# Mutating a nanobody against the methyltransferase RsmD

The target is RsmD from Actinomycetes, an enzyme that methylates guanine 966 of 16S ribosomal RNA. The site lies where a helix end, short strands and several loops meet.

Target sequence: MTRLIAGRAGGRRLRVPPAGTRPTSDRVREALFNALVSRIDFEGLRVLDLYAGSGALGLEALSRGAGHVLLVESDSRAAAVVRQNIADVGLPGAVLANATVTKTLAAAPLEPYDLVLADPPYGLTDAVVDADLRALLRGWVADGSIVVLERSSRGPDTEWPQGYEPVRTRKYGETKLELAVVGSAPAATV

Starting nanobody: QVQLVESGGGLVQAGGSLRLSCAASGYTPDVRFMGWFRQAPGKEREGVAAMRLPTNYALYADSVKGRFTISRDKGKNTVYLQMDSLKPEDTATYYCAAGKDEGSLSSVIQWGQGTQVTVSS

Predicted starting complex, target first:
């Protein structure tokens, strides 16, 4: 059983997808959002939840005030659970995309996202994760956007492509959270 | 309709410090940055530092990097510019600005009235 921790829907229960899904623990999600709250305002935030699973990460951001959350989940059973969780939370601004992350990121969004939360399956290769990070730089993020990866603590640290500045890595048992800020120094601010 | 009020300007010796404040009121949801511009007599208004919202990502002009720091108090809706190691060429009227794109003067929604900073040698 997983619950939202804080915000307008704090305490609400979330349904968990059928077997084969590893949920982020409530403790790890709490630690992540405590670190984020020191960096960003959630009110009106545009959030992208890649490999959404139950949607717990994106829906936590929504509960805390995000104005828009796109949840991307390719598995149809998990997507159905996300759809039910969106309804149960009952807050505006959540959109489900039942598609692969690769397909989603191949399109161009209308506006960049401020916060990207990604929990790729442990079986996904580093090459696919690297491709996702590069695809994000093509319109899905802007300078100042924050990208969070949830990875196995047993694997090597992510090699962030040019365009990302790594700012934090923390381990929580078998889970590692890696945070980077999108940015390249402009030649001058006009 | 947002209103911006600057404070903290003044006269300071070269090498000194000042802290400017910009209090915002009359919130508008379309604001995507708050920042500081400056204008010396006979020169064009130029960007100094900006903070992109809501991520609070800071940007600086090359001429002030390492000497100036922009910060924000989320509770008071106030943006600050800490100016250290001031030089006579920093002498200007400093304007707080709020708008959609820190790289486009035409995207500024509102300007403050300006506060004078004078750095004597």
């Amino acid at each position: 059983m997983t619950r939202l921790i804080a915000g307008r829907a704090g305490g609400r229960r979330l349904r968990v997808p059928p077997a084969g899904t590893r949920p982020t623990s409530d403790r790890v999600r709490e630690a992540l959002f405590n670190a984020l709250v020191s960096r960003i305002d959630f009110e009106g935030l545009r959030v992208l939840d890649l490999y959404a699973g139950s949607g717990a990460l994106g829906l936590e951001a929504l509960s805390r005030g995000a104005g828009h959350v796109l949840l991307v989940e390719s598995d149809s059973r998990a997507a159905a659970v996300v759809r039910q969780n969106i309804a149960d939370v009952g807050l505006p601004g959540a959109v489900l995309a039942n598609a692969t992350v690769t397909k989603t990121l191949a399109a161009a969004p209308l506006e960049p996202y401020d916060l990207v939360l990604a929990d790729p399956p442990y079986g996904l290769t580093d090459a696919v994760v690297d491709a996702d990070l590069r695809a994000l730089l093509r319109g899905w993020v802007a300078d100042g956007s924050i990208v969070v990866l949830e990875r196995s603590s047993r694997g090597p640290d992510t090699e962030w492509p040019q365009g990302y500045e790594p700012v934090r890595t923390r381990k929580y048992g078998e889970t590692k959270l890696e945070l980077a800020v999108v940015g390249s120094a402009p030649a001058a601010t006009v | 309709q947002v209103q911006l009020v600057e404070s903290g300007g003044g006269l300071v010796q070269a090498g000194g410090s000042l802290r400017l404040s910009c209090a915002a009121s009359g919130y508008t949801p379309d604001v995507r940055f708050m920042g500081w511009f400056r204008q010396a007599p006979g020169k064009e208004r130029e960007g100094v530092a900006a903070m992109r919202l809501p991520t609070n990502y800071a940007l600086y002009a090359d001429s002030v990097k390492g000497r100036f720091t922009i910060s924000r108090d989320k509770g008071k809706n106030t943006v600050y510019l800490q100016m250290d190691s001031l030089k006579p060429e920093d002498t200007a009227t400093y304007y707080c600005a709020a708008g959609k794109d820190e790289g486009s003067l035409s995207s500024v929604i509102q300007w403050g009235q300006g506060t004078q900073v004078t750095v004597s040698s």

All structures and outcomes here are computed, and none has been tested experimentally. Numbering is sequential along each chain, with no antibody scheme. Each variant is built on the baseline, the best design so far, and its mutations are kept only if it ranks higher.

## p.Asn56Phe

The binder's Asn56, in CDR2, hydrogen-bonds to the backbone of target Arg39. How should a phenylalanine variant rank?

Prediction: Below the baseline. No reliable pose emerges, perhaps because phenylalanine's side chain cannot supply that bond.

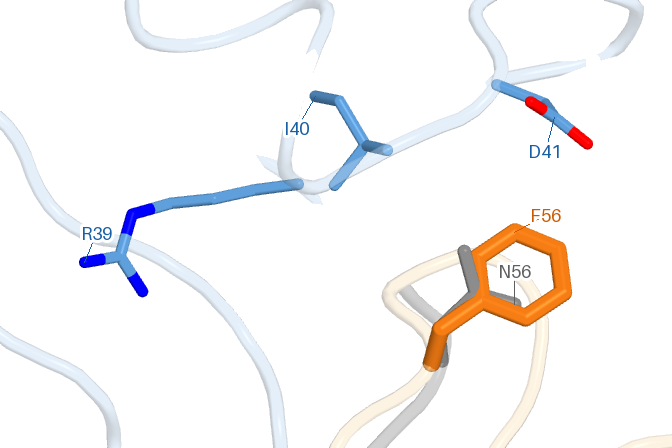
p.Asn56Phe beside target Arg39 and Asp41, with the old side chain gray, the new one orange and target residues blue. Each close-up shows one of several predicted models, with close polar atoms joined by dashes; the description keeps to bonds found in a majority of the models.

## p.Pro54Gly/p.Thr55Ile

In CDR2, Pro54 shares a backbone hydrogen bond with target Asp41 and rests against Asp41, Leu45 and Asp114. The binder's Thr55 touches target Ile40, Asp114 and Gly144, bonding to the Gly144 backbone. Which way does affinity move with glycine and isoleucine?

Prediction: Upward, and this becomes the baseline. Gly54 keeps only the backbone bond, while Ile55 keeps the packing without the hydrogen bond. The binder's Arg52 gains a salt bridge to target Asp114, and its Lys74 loses a bond to target Val37. The loop may settle more comfortably, though neither mutation can be credited alone.

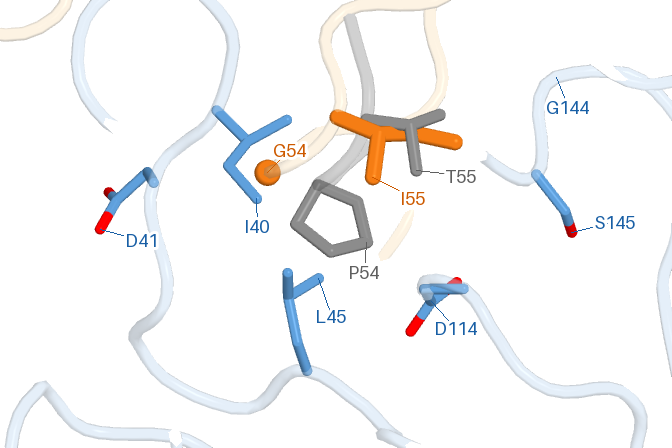
p.Pro54Gly/p.Thr55Ile among target Ile40, Asp41, Asp114 and Gly144.

## p.Tyr57Leu

Tyr57, in CDR2, lies against target Asp143 and Gly144. Should leucine boost binding?

Prediction: No, expect a steep decline. The nanobody cannot be placed with confidence, suggesting that a branched side chain substitutes poorly for a flat ring here.

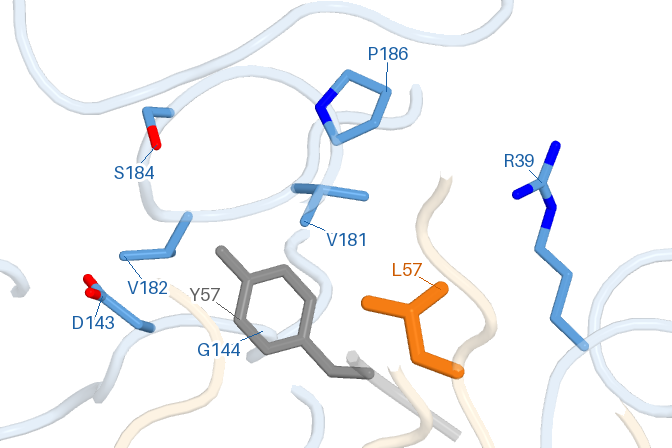
p.Tyr57Leu near target Asp143, Gly144 and Val181.

## p.Arg52Ile

Arg52, in CDR2, forms the salt bridge with target Asp114 and hydrogen-bonds to the Asp143 backbone. Where does an isoleucine variant rank?

Prediction: Far below the baseline. Its pose is uncertain, probably because a short hydrocarbon can make neither polar interaction.

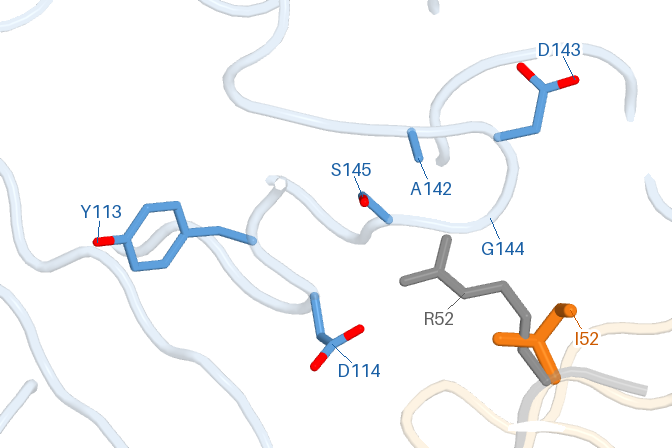
p.Arg52Ile laid onto the baseline pose, near target Asp114 and Asp143.

## p.Gly54Tyr/p.Asn56Arg

The binder's Gly54 and Asn56 bond to the backbones of target Asp41 and Arg39, respectively. Which way do tyrosine and arginine shift affinity?

Prediction: Downward, with no dependable pose. The ring may fit awkwardly, or target Arg39 may repel the new arginine; the two effects cannot be separated.

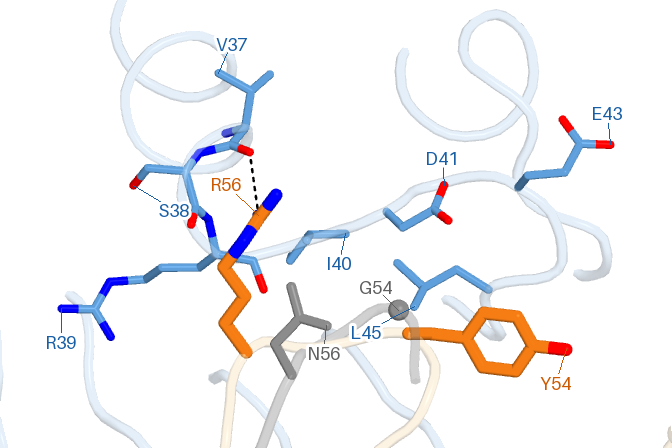
p.Gly54Tyr/p.Asn56Arg beside target Arg39, Asp41 and Leu45.

## p.Arg32Asn

Arg32, in CDR1, only grazes target Arg46, Glu111 and Asp114. Is asparagine likely to strengthen binding?

Prediction: No, expect a decline. No convincing pose is found. Even with little contact, a positive charge may be useful near those two acidic residues.

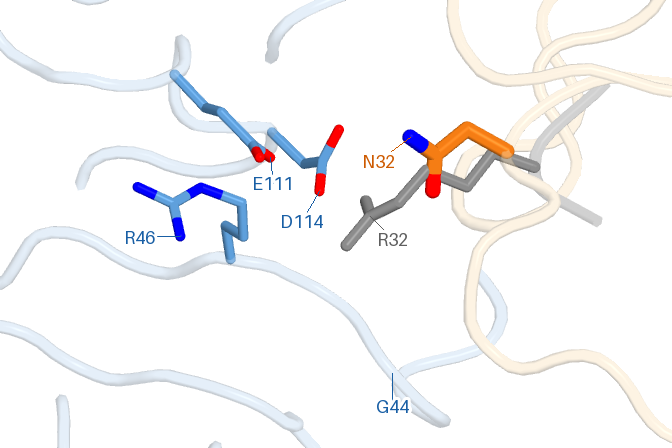
p.Arg32Asn near target Arg46, Glu111 and Asp114.

## p.Tyr57Arg

Arginine replaces the binder's Tyr57, which covers target Asp143 and Gly144. How does this variant compare?

Prediction: Far below the baseline, with the binding mode unresolved. Offering a positive charge to the aspartate apparently cannot make up for losing the ring.

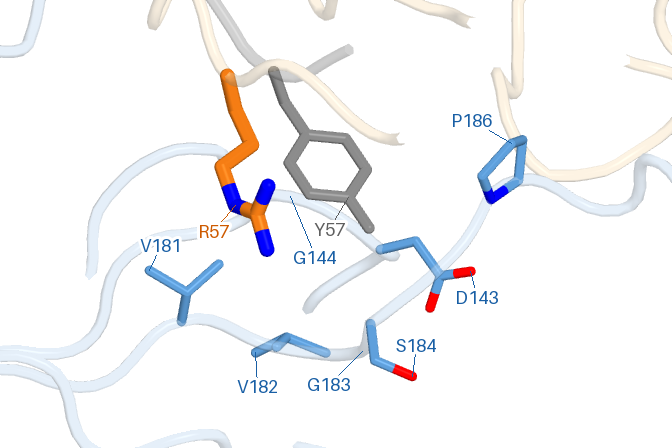
p.Tyr57Arg beside target Asp143, Gly144 and Val181.

## p.Arg52Met

Methionine replaces the binder's Arg52, partner to target Asp114 and Asp143. Where does affinity go?

Prediction: Sharply downward, and no trustworthy pose remains. Methionine is long and flexible, so the missing ingredient is probably arginine's charged, hydrogen-bonding tip.

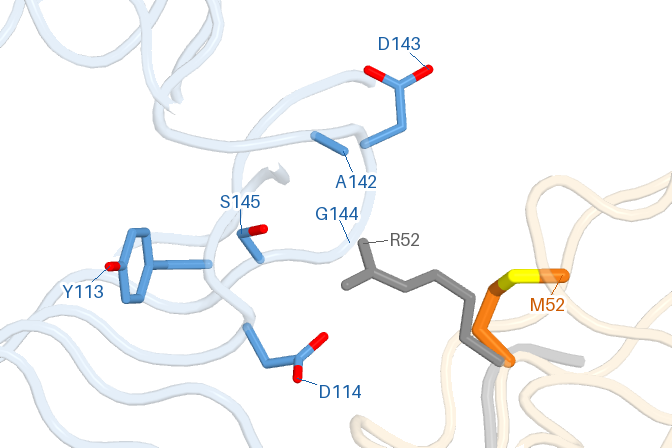
p.Arg52Met laid onto the baseline pose, near target Asp114 and Asp143.

## p.Gly54Trp

The binder's Gly54 meets target Asp41 backbone to backbone. Should tryptophan improve binding?

Prediction: No, expect a large drop. The complex has no reliable arrangement. A broad, rigid ring may keep the two backbones from pairing, which would also fit the earlier tyrosine variant.

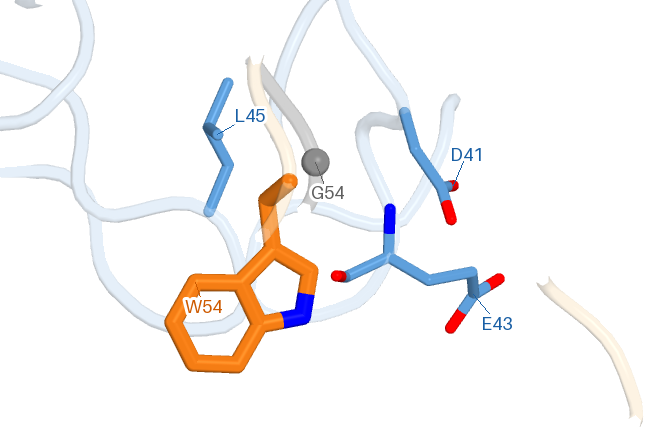
p.Gly54Trp near target Asp41, Glu43 and Leu45.

## p.Glu102Asp

Glu102, in CDR3, just brushes target Asp143. How should an aspartate variant rank?

Prediction: About level with the baseline, so Glu102 stays. Asp102 makes no lasting contact. Shortening a peripheral side chain while keeping its charge seems to matter little.

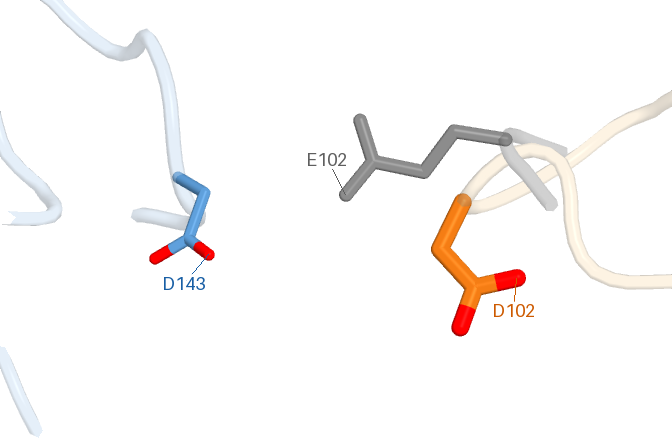
p.Glu102Asp near target Asp143.

## p.Ile55Phe

The binder's Ile55 nestles among target Ile40, Asp114 and Gly144. Which way does phenylalanine move affinity?

Prediction: Steeply downward, leaving the pose in doubt. A space that accepts threonine or isoleucine may be too tight for a ring.

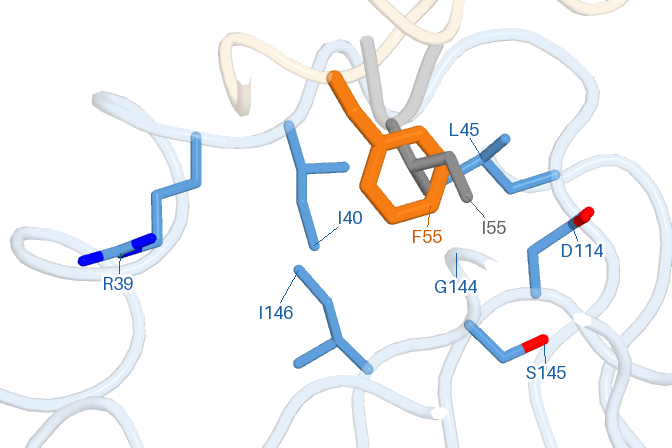
p.Ile55Phe among target Ile40, Asp114, Gly144 and Ile146.

## p.Glu102Leu

Leucine replaces the binder's Glu102, at the fringe of target Asp143. Should we expect stronger binding?

Prediction: Yes, a boost is likely, and Leu102 joins the baseline. It has no stable target contact itself. Elsewhere, the binder's Arg32 now touches target Pro112, and its Asn56 gains packing and a backbone-to-backbone bond with target Arg39. Its Ile55 loses contact with target Ile40 and Gly144. Since aspartate makes little difference, the benefit may come from removing negative charge near an acidic surface.

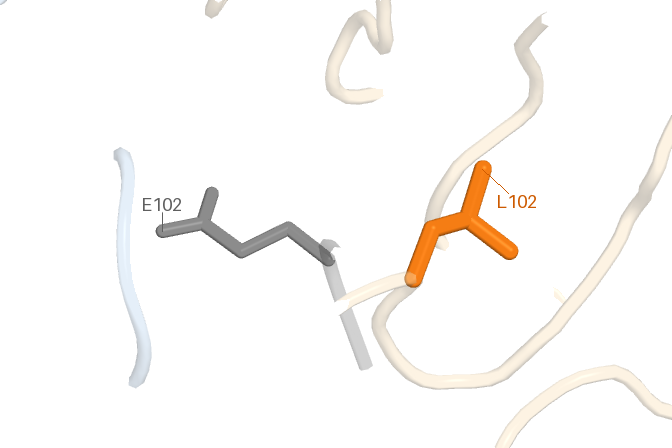
p.Glu102Leu with the old binder laid onto the new pose and no target residue close enough to draw.

## p.Tyr57Asn/p.Leu59Phe

The binder's Tyr57 now rests on target Asp143, Gly144 and Val181, while its CDR2 neighbor Leu59 skims target Pro186 and Val190. Where does the asparagine and phenylalanine pair rank?

Prediction: Far below the baseline. Asn57 hydrogen-bonds to target Arg39 and Gly144 and touches Val181. Phe59 lies against target Gly144 and Gly183 through Ala185. However, the pose shifts, undoing the recent gains at binder positions 32 and 56. New contacts apparently need not repay what is displaced.

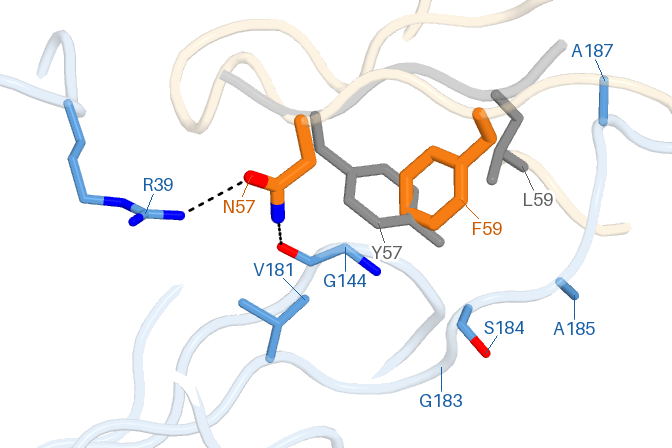
p.Tyr57Asn/p.Leu59Phe near target Arg39, Gly144, Val181 and Ser184.

## p.Ala50Leu/p.Leu59Phe

In CDR2, Ala50 and Leu59 both lightly touch target Val190, and Leu59 also reaches target Pro186. Which way does enlarging both shift affinity?

Prediction: Downward. Leu50 grazes target Pro186, and Phe59 presses against target Gly144 and Ser184 through Pro186. The binder moves, gaining some packing through Arg52 and Ile55, but Asn56 loses its backbone pairing with target Arg39, and Tyr57 leaves target Asp143. Both Phe59 variants shift, hinting that this ring pulls the loop away, though it is never tested alone.

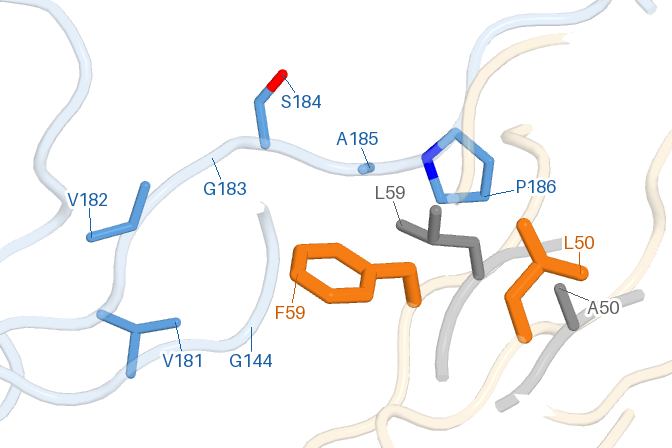
p.Ala50Leu/p.Leu59Phe near target Gly144, Ser184, Ala185 and Pro186.

## p.Asp30Arg/p.Gly54Arg

Asp30, in CDR1, has no consistent target contact, and the binder's Gly54 pairs with the backbone of target Asp41. Should two arginines boost binding?

Prediction: Yes, a gain is likely, and both are kept. Arg54 preserves the backbone bond, adds a hydrogen bond to the backbone of target Glu43 and leans on Leu45. The binder's Ile55 regains target Gly144, while Arg30 finds no steady partner. Flexible arginine may fit where rings do not, and added positive charge may suit this acidic site. Either mutation could be responsible.

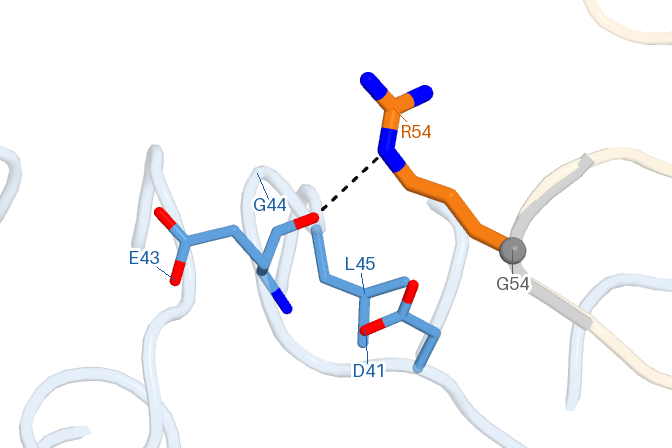
p.Gly54Arg beside target Asp41, Glu43, Gly44 and Leu45.

## p.Leu53Arg

Leu53 sits in CDR2 without a persistent target contact. How does an arginine variant rank?

Prediction: Above the baseline, which it replaces. Arg53 also lacks a steady partner, but the pose shifts: the binder's Arg54 gains contact with target Gly44, and its Leu59 leaves target Pro186. These contacts hardly explain the gain; longer-range electrostatic attraction may contribute.

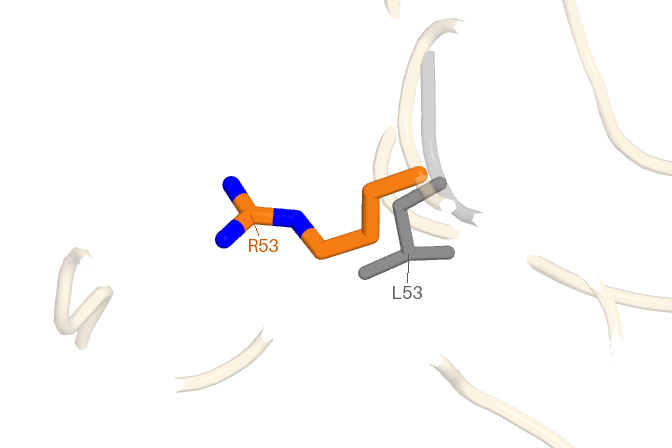
p.Leu53Arg, with no target residue close enough to draw.

## What this target wants

The best design carries p.Asp30Arg/p.Leu53Arg/p.Pro54Arg/p.Thr55Ile/p.Glu102Leu. It is predicted to bind far better than the starting nanobody, with a confidently modelled interface.

Final sequence: QVQLVESGGGLVQAGGSLRLSCAASGYTPRVRFMGWFRQAPGKEREGVAAMRRRINYALYADSVKGRFTISRDKGKNTVYLQMDSLKPEDTATYYCAAGKDLGSLSSVIQWGQGTQVTVSS

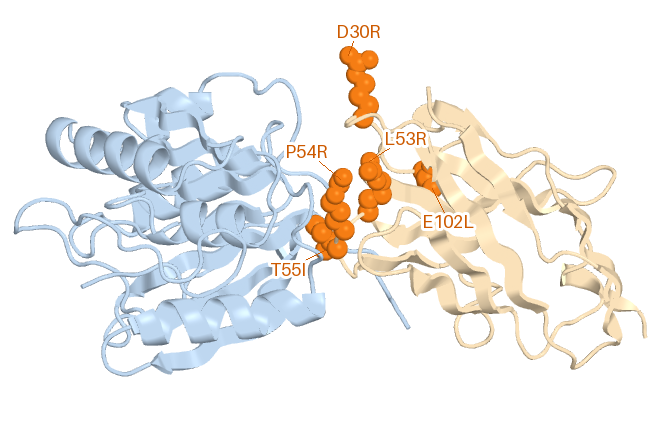
The final complex, with the target pale blue, the binder pale orange and side chains that differ from the start as orange spheres.

The predictions favor an interface carried by CDR2. Arg52 supplies charge and hydrogen bonding to target Asp114 and Asp143, while Tyr57 lays its ring over target Asp143, Gly144 and Val181. Every variant replacing either fares far worse. Between them, the favored residues are a flexible Arg54 paired with the backbone of target Asp41, a compact Ile55 against target Asp114 and Ile146, and a small, polar Asn56 bonded to target Ser38 and Arg39.

Around that core, the predictions favor keeping the binder's Arg32, which ends up in a salt bridge with target Glu111. They also lean toward more positive or less negative charge at binder positions 53 and 102, and possibly 30. They argue against aromatic rings at binder positions 54 through 56, and against extra bulk around 50 and 59 that gains contacts while displacing the loop.